The target is the reductase subunit of a flavin-dependent monooxygenase from Streptomyces.

Target sequence: MIVRVTGTDVVIEGGDDLTRLHVATALAPDAATQVLCRARVGRLADDGTVLLDLEALRVRASEWDVPDGWGARWQAMIDFAGRKGWLSADGRSVQAHVEWEG

Starting nanobody, numbered sequentially along the chain: QVQLQESGGGLVQAGGSLRLSCTASGRTDSIVLVGWFRQAPGKEREFVATVRWSDGSTDYADSVKGRFTISRDNAKNTVYLQMNSLKPEDTAVYYCAALVEGSSPHGWLKWYWGQGTQVTVSS

In silico complex, binder last:
């Protein structure tokens, strides 16, 4: 799954590929932060990663019909992130790297 | 890496039952999810059922709910698919699949696949 931050919105690419998760943007950090905050999807962290809200991502990724078995694969991705220590303390957010395209 | 070996396929009459087995070897401590997919001639591979390794929770395709049951035996690294009330439309090659923790920082998880076992349901 790729979380694409455009100049106006957040778009999910590859929402059925739950073997990876990262943010992609051609925006500068300040602009990307504003779009993420406005969309209520996440925020840029001090280390240059994005802290993504998991429920916001789940809703956007499943906004269209998803394949059968998607929910179990979503939980598998969360389990993995948890074992790596990439979940927030409350388990509601996940840390993801950013591919800067600009 | 992870290797998967399926068994239990065969020919059965409609309304009958079969039990598939899938035994995992290799990096089995890194398995996150195991399940079954199937592919009929001329069709794309489709999801059948999975079991999550952490808590044993299961998920099923709508077309098999109530007829198929997935289960696991962690001591034997084996996953089973009990298939009841079989229909001709269940005819396919059934593949075991495992979702396993990747070794790459860019790939969180990776799918590993068995060679498949043929299930044929005659009318």
């Amino acid at each position: 799954m790729i979380v694409r931050v455009t100049g106006t919105d957040v778009v999910i690419e590859g929402g059925d590929d739950l073997t990876r998760l990262h943010v992609a943007t051609a925006l500068a950090p300040d602009a990307a932060t504003q779009v993420l905050c406005r969309a209520r999807v996440g925020r840029l962290a001090d280390d240059g990663t994005v802290l993504l809200d998991l429920e916001a991502l789940r809703v956007r990724a499943s906004e269209w019909d998803v394949p059968d078995g998607w929910g179990a694969r979503w939980q598998a991705m969360i389990d993995f992130a948890g074992r790596k220590g990439w979940l927030s303390a409350d388990g509601r957010s996940v840390q993801a790297h950013v591919e800067w395209e600009g | 890496q992870v290797q998967l070996q399926e068994s239990g396929g065969g020919l059965v009459q409609a309304g009958g039952s079969l039990r598939l087995s899938c035994t995992a070897s290799g990096r089995t401590d890194s398995i996150v999810l195991v399940g079954w997919f199937r592919q009929a001639p001329g069709k794309e591979r489709e999801f059948v059922a999975t079991v999550r390794w952490s808590d044993g929770s299961t998920d099923y395709a709508d077309s098999v709910k109530g007829r198929f049951t997935i289960s696991r035996d962690n001591a034997k690294n084996t996953v089973y698919l009990q298939m009841n009330s079989l229909k001709p439309e269940d005819t396919a090659v059934y593949y075991c699949a495992a979702l396993v923790e990747g070794s790459s920082p860019h790939g969180w998880l990776k799918w590993y696949w068995g060679q498949g076992t043929q299930v044929t349901v005659s009318s």

All structures and binding effects described here were computed, and none was measured.

With L33F in place, the binder was predicted to underperform the starting design, which remained the running best. In CDR1, L33 had rested against the target's R73. The phenylalanine met A72 and A76 on the same helix instead, while the binder's D59 lost contact with A72 and its V32 with A76. The larger ring may have made room for itself at its neighbours' expense.

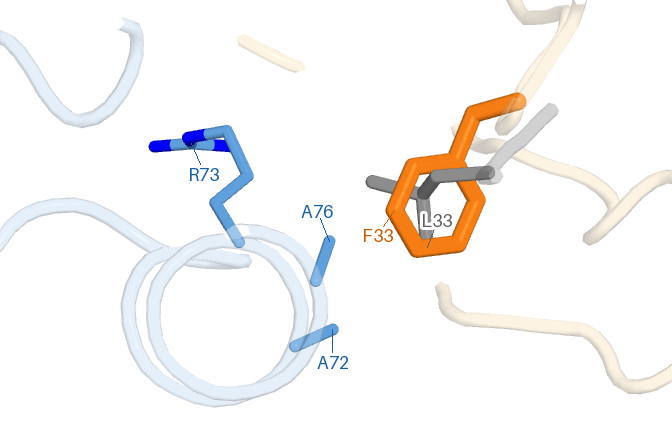
L33F is shown with the old side chain in gray, the new one in orange and target residues A72, R73 and A76 in blue. Only one of the repeated predictions is pictured each time, with dashes for its possible hydrogen bonds; the description keeps to bonds found in a majority of the models.

The D59K variant was expected to lose much of its affinity for the target. In CDR2, D59 had sat against the target's A72, but with lysine there the binder could not be placed reliably. A longer side chain of opposite charge may suit this spot poorly, though there were no dependable new contacts to show why.

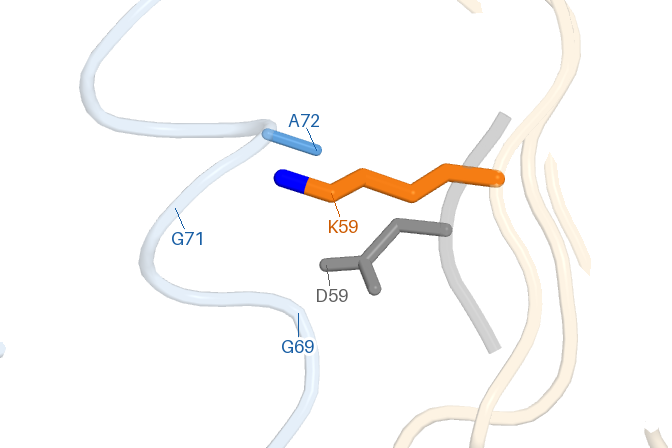
D59K is shown beside target residues G69, G71 and A72.

With L33E introduced, the computed affinity fell sharply. Where leucine had leaned on the target's R73, glutamate only grazed A72, R73 and A76, and it formed no salt bridge with the arginine. Taken with L33F, this suggested that the position favors a hydrophobic side chain of moderate size.

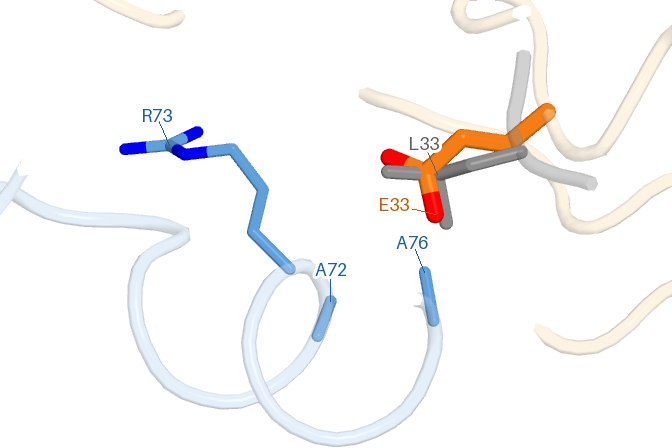
L33E appears with the target's A72, R73 and A76.

In predicted binding, the P105R variant was improved, and it became the running best. The CDR3 proline had made no lasting contact with the target, whereas arginine reached H97 in a target loop. The gain could have come from that added reach or from freeing the backbone of proline's rigid ring.

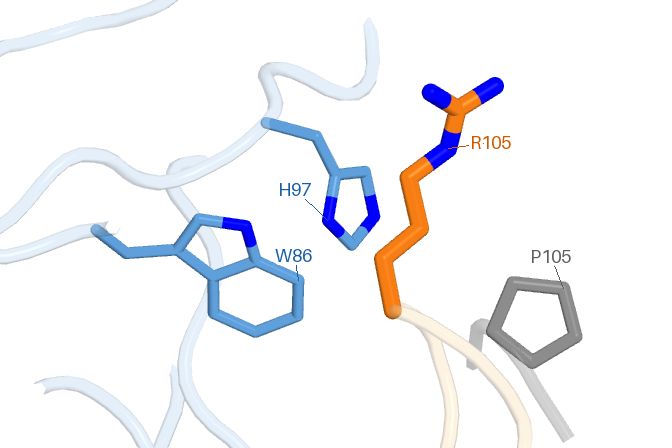
P105R is drawn alongside target residues W86 and H97.

Due to R52V, the modelled interaction was undermined. R52 in CDR2 had formed a salt bridge with the target's D79, and the short, uncharged valine found no stable partner. The binder's L33 also came away from the target's R73 and A76, so the charge pair probably helped hold the nanobody against this helix.

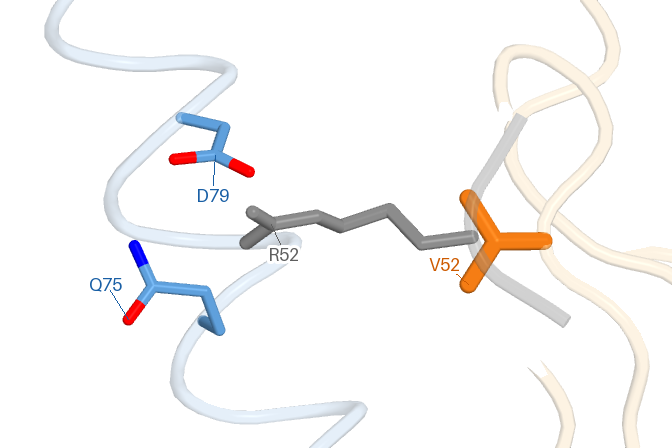
R52V is shown with Q75 and D79 of the target.

With G102Y in place, the binder fell short of the running best in the predictions. The CDR3 glycine had only brushed the target's F80, and tyrosine made no persistent contact despite its size. A new contact between the binder's H106 and the target's E99 did not make up the difference.

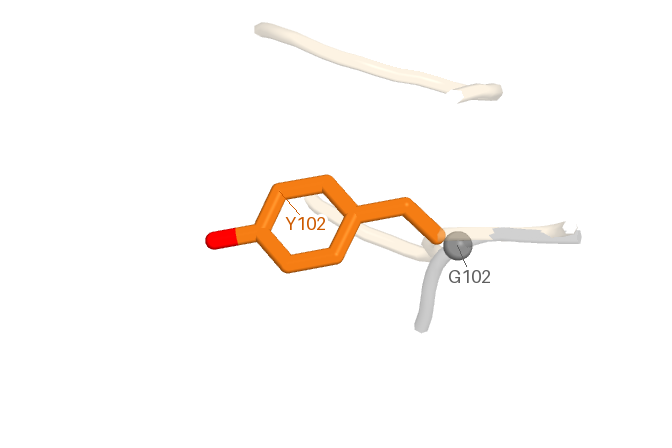
G102Y is shown with no target residue near enough to draw.

The G107V variant was predicted to gain affinity, and the mutation joined P105R in the running best. Like the glycine before it, this CDR3 valine only skimmed the target's T19. Elsewhere, the binder's R52 gained contact with the target's Q75, and its L109 with A76, while its L33 left R73 and A76 and its R105 left H97. Valine restricts the backbone more than glycine does, so it may have acted indirectly by changing how the loop sat.

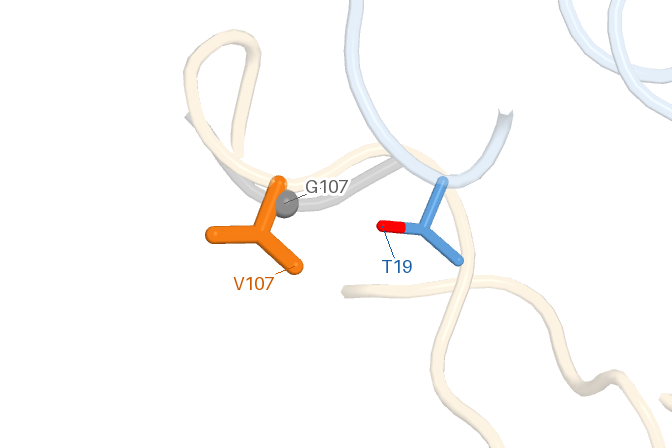
G107V appears next to the target's T19.

With G102V introduced, the predicted affinity dropped steeply. Valine made the same marginal contact with the target's F80 as glycine had. The binder's L33 and R105 returned to the target's R73 and H97, respectively, and its H106 formed a backbone hydrogen bond with the target's L21, while its R52 left Q75. These shifts did not explain so large a loss.

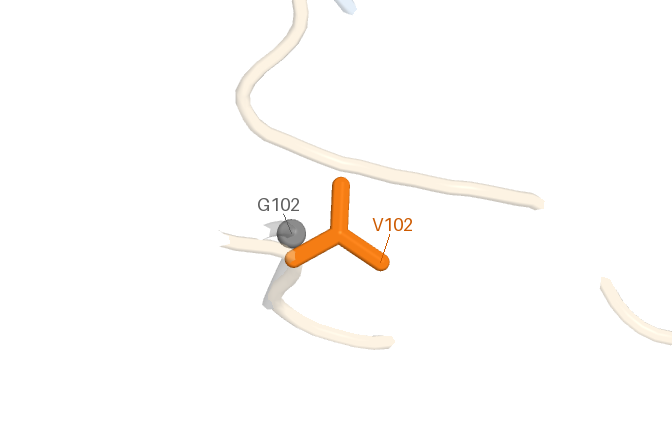
G102V is drawn without target residues, as none lies close enough.

In computed binding, the G102I variant was impaired. Isoleucine gave up glycine's faint touch on the target's F80 and found no steady contact of its own. Since tyrosine, valine and isoleucine all did worse, CDR3 may need glycine's small size or backbone freedom at this point.

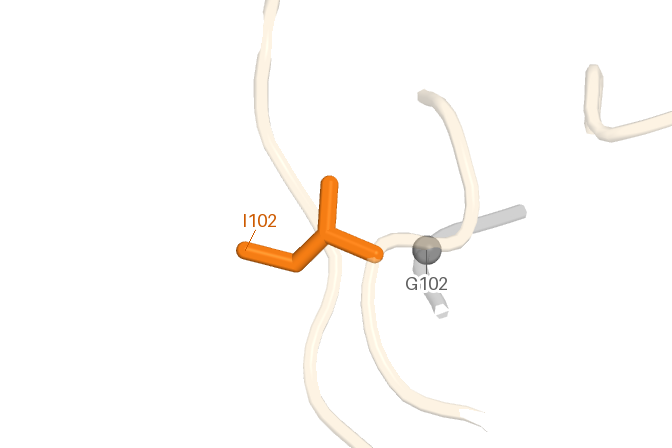
G102I appears with no target residue within drawing range.

Due to W108Y, the predicted interaction was severely undermined. W108 in CDR3 had nestled among the target's R20, L21, M77, F80, A81 and W86, a largely hydrophobic patch where strand, helix and loop meet. Tyrosine kept the backbone hydrogen bond to the target's T19 but lost R20 and A81. Its smaller ring probably filled this site less completely than the indole.

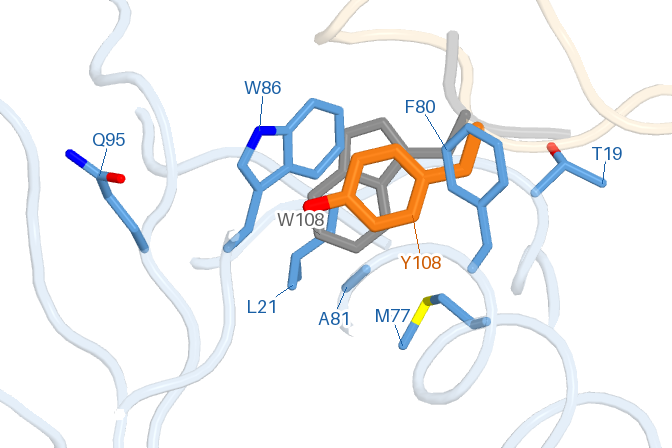
W108Y is shown among target residues T19, L21, M77, F80, A81, W86 and Q95.

With D59R in place, the binder was predicted to underperform the running best by a wide margin. Arginine still lay against the target's A72, as aspartate had, but the binder's framework residue A61 parted from the target's D68. Together with D59K, this suggested that long, positive side chains fit poorly here.

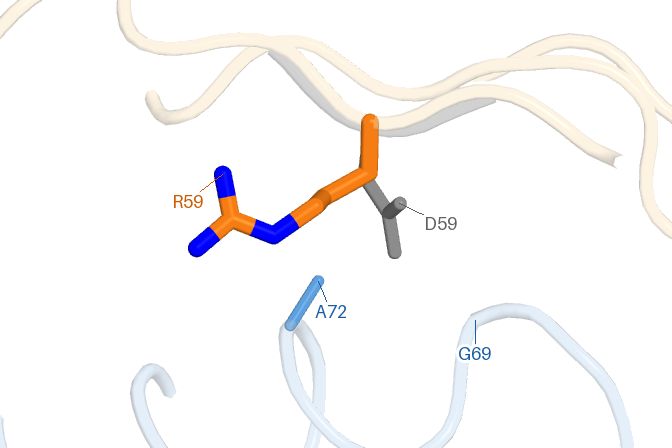
D59R is drawn with the target's G69 and A72.

The L109A variant was expected to lose a great deal of affinity. In CDR3, L109 had touched the target's T19, A76, M77 and F80. Alanine retained the T19 contact and its backbone hydrogen bond but no longer reached the helix. The lost hydrophobic burial apparently outweighed the return of the binder's L33 to the target's R73 and A76.

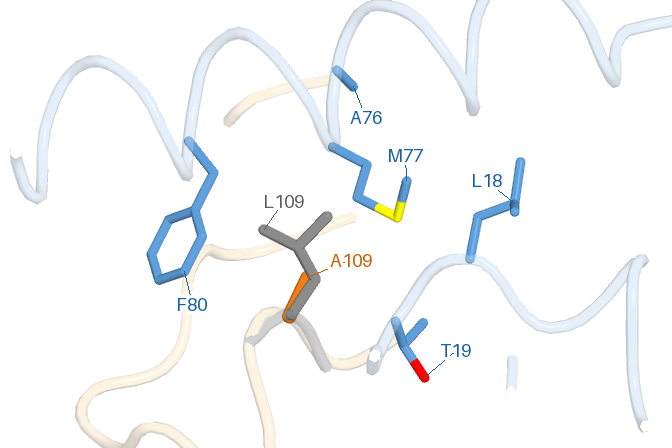
L109A appears amid target residues L18, T19, A76, M77 and F80.

With L109I introduced, the modelled affinity also fell sharply. Isoleucine preserved leucine's contacts and added the target's L18. The binder's L33 met R73 of the target, its E101 settled against R83, and its R52 traded contact with Q75 for a hydrogen bond to the A72 backbone. The contacts did not account for the loss, although branching nearer the backbone may have made for a strained fit.

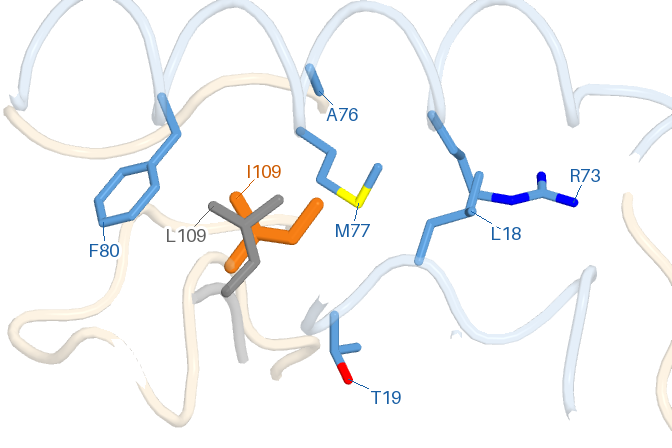
L109I is shown with the target's L18, T19, R73, A76, M77 and F80.

In predicted binding, the R105N variant was impaired. In the running best, R105 now lay against the target's W86, whereas asparagine made only glancing contact with L21 and W86. The short, polar amide may have offered this surface too little.

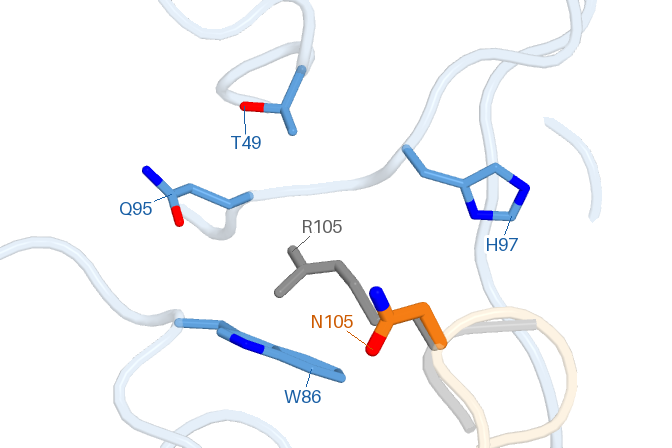
R105N is drawn near target residues T49, W86, Q95 and H97.

Due to E101I, the computed interaction was greatly weakened. E101 in CDR3 had rested on the target's F80 and formed a salt bridge with R83. Isoleucine touched both residues but could not pair with a charge, which pointed to the carboxylate as the valuable feature at this basic end of the helix.

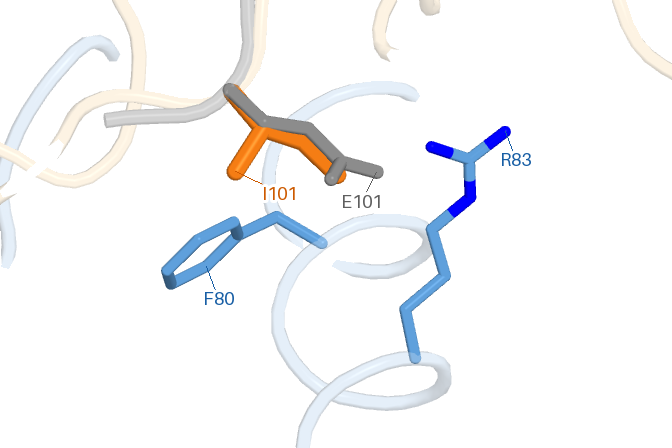
E101I appears beside F80 and R83 of the target.

With R105E in place, the binder roughly matched the running best in the predictions, and arginine was retained. Glutamate replaced the firmer contact on the target's W86 with light touches on W86 and H97, while the binder's E101 gained close contact with the target's R83. Positive charge therefore seemed unnecessary at 105, though the contacts did not clearly explain why glutamate fared better than asparagine.

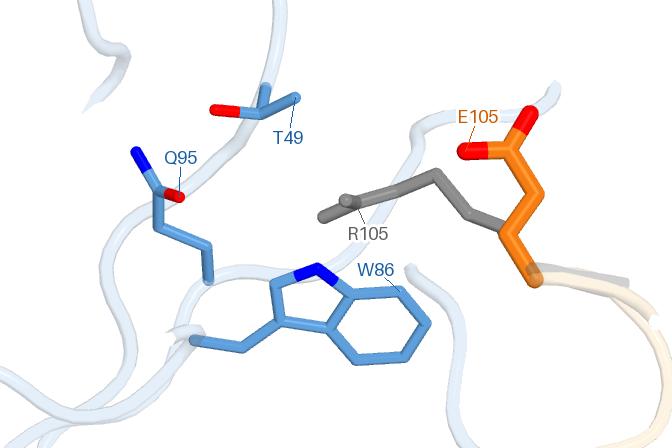
R105E is shown with target residues T49, W86 and Q95.

The V32F variant was predicted to gain affinity, and the mutation was carried forward with P105R and G107V. In CDR1, valine had touched the target's A76, whereas phenylalanine extended along the helix to D79, F80 and R83. The binder's D29 also gained a backbone hydrogen bond to R83, and its E101 a salt bridge with the target's K84. The broad ring probably suited F80 and the aliphatic stem of R83.

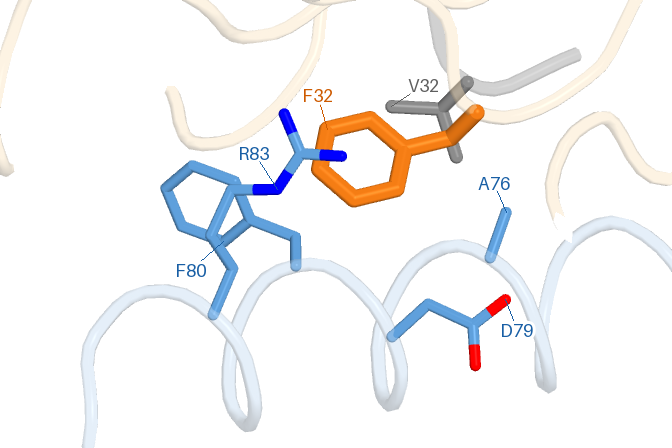
V32F is drawn alongside the target's A76, D79, F80 and R83.

With R105L introduced, the computed affinity held about steady, and the running best stayed as it was. Arginine by now only grazed the target's H97, while leucine settled against W86. That hydrophobic contact brought no clear benefit, consistent with a fairly tolerant position at the edge of the interface.

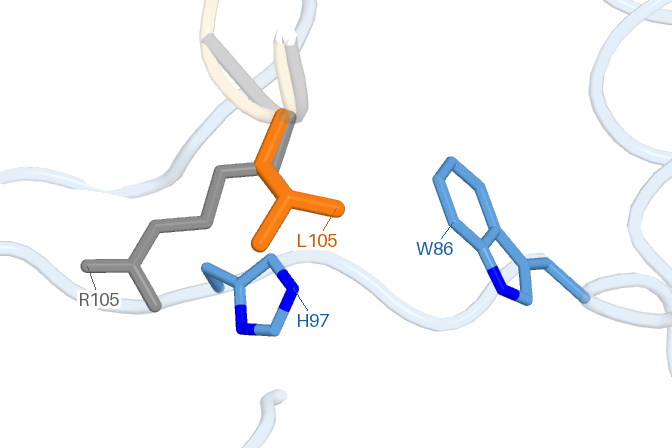
R105L appears with target residues W86 and H97.

Due to L109K, the predicted interaction was badly undermined. Leucine had fitted against the target's T19, A76, M77 and F80, but the lysine variant yielded no trustworthy bound structure. Burying a charge against this mostly nonpolar surface was probably too costly.

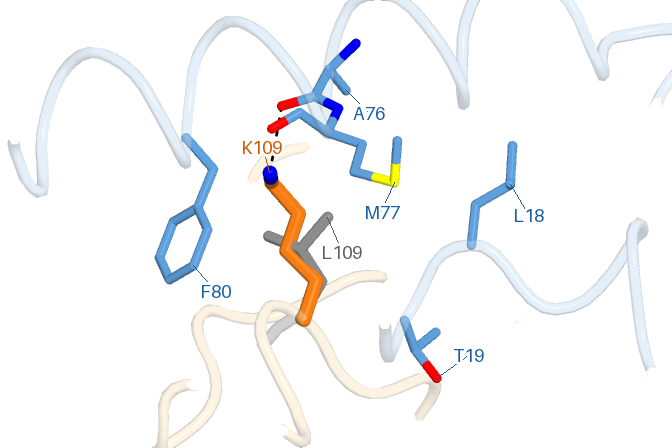
L109K is shown among the target's L18, T19, A76, M77 and F80.

The best design overall combined V32F, P105R and G107V. It was predicted to bind far better than the starting nanobody, and its interface was modelled with confidence.

Final sequence: QVQLQESGGGLVQAGGSLRLSCTASGRTDSIFLVGWFRQAPGKEREFVATVRWSDGSTDYADSVKGRFTISRDNAKNTVYLQMNSLKPEDTAVYYCAALVEGSSRHVWLKWYWGQGTQVTVSS

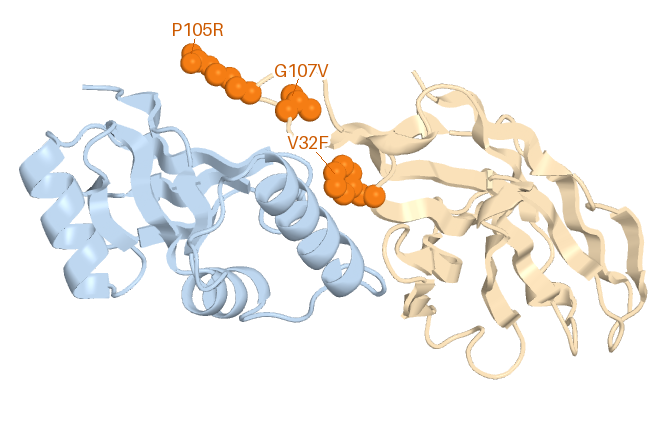
The whole final complex is shown with the target in pale blue, the binder in pale orange and the side chains changed by V32F, P105R and G107V as orange spheres.

For this target, the predictions favored a hydrophobic CDR3 anchor of W108 and L109, hydrogen-bonded through the backbone to the target's T19 and seated against its M77 and F80. Even the conservative swaps to tyrosine at 108 and isoleucine at 109 were very costly, as were alanine and lysine at 109. In CDR1, they favored an aromatic ring at 32, reaching the target's F80 and R83, and leucine over phenylalanine or glutamate at 33.

Around that core, they favored complementary charges, with the binder's R52 facing the target's D79 and its E101 facing the target's R83 and K84. Hydrophobic replacements for these charges, positive residues at binder position 59 and bulkier substitutes for the binder's G102 were all disfavored. Valine was preferred to glycine at binder position 107, probably for its effect on the loop, while position 105 accepted arginine, glutamate or leucine and did less well with proline or asparagine.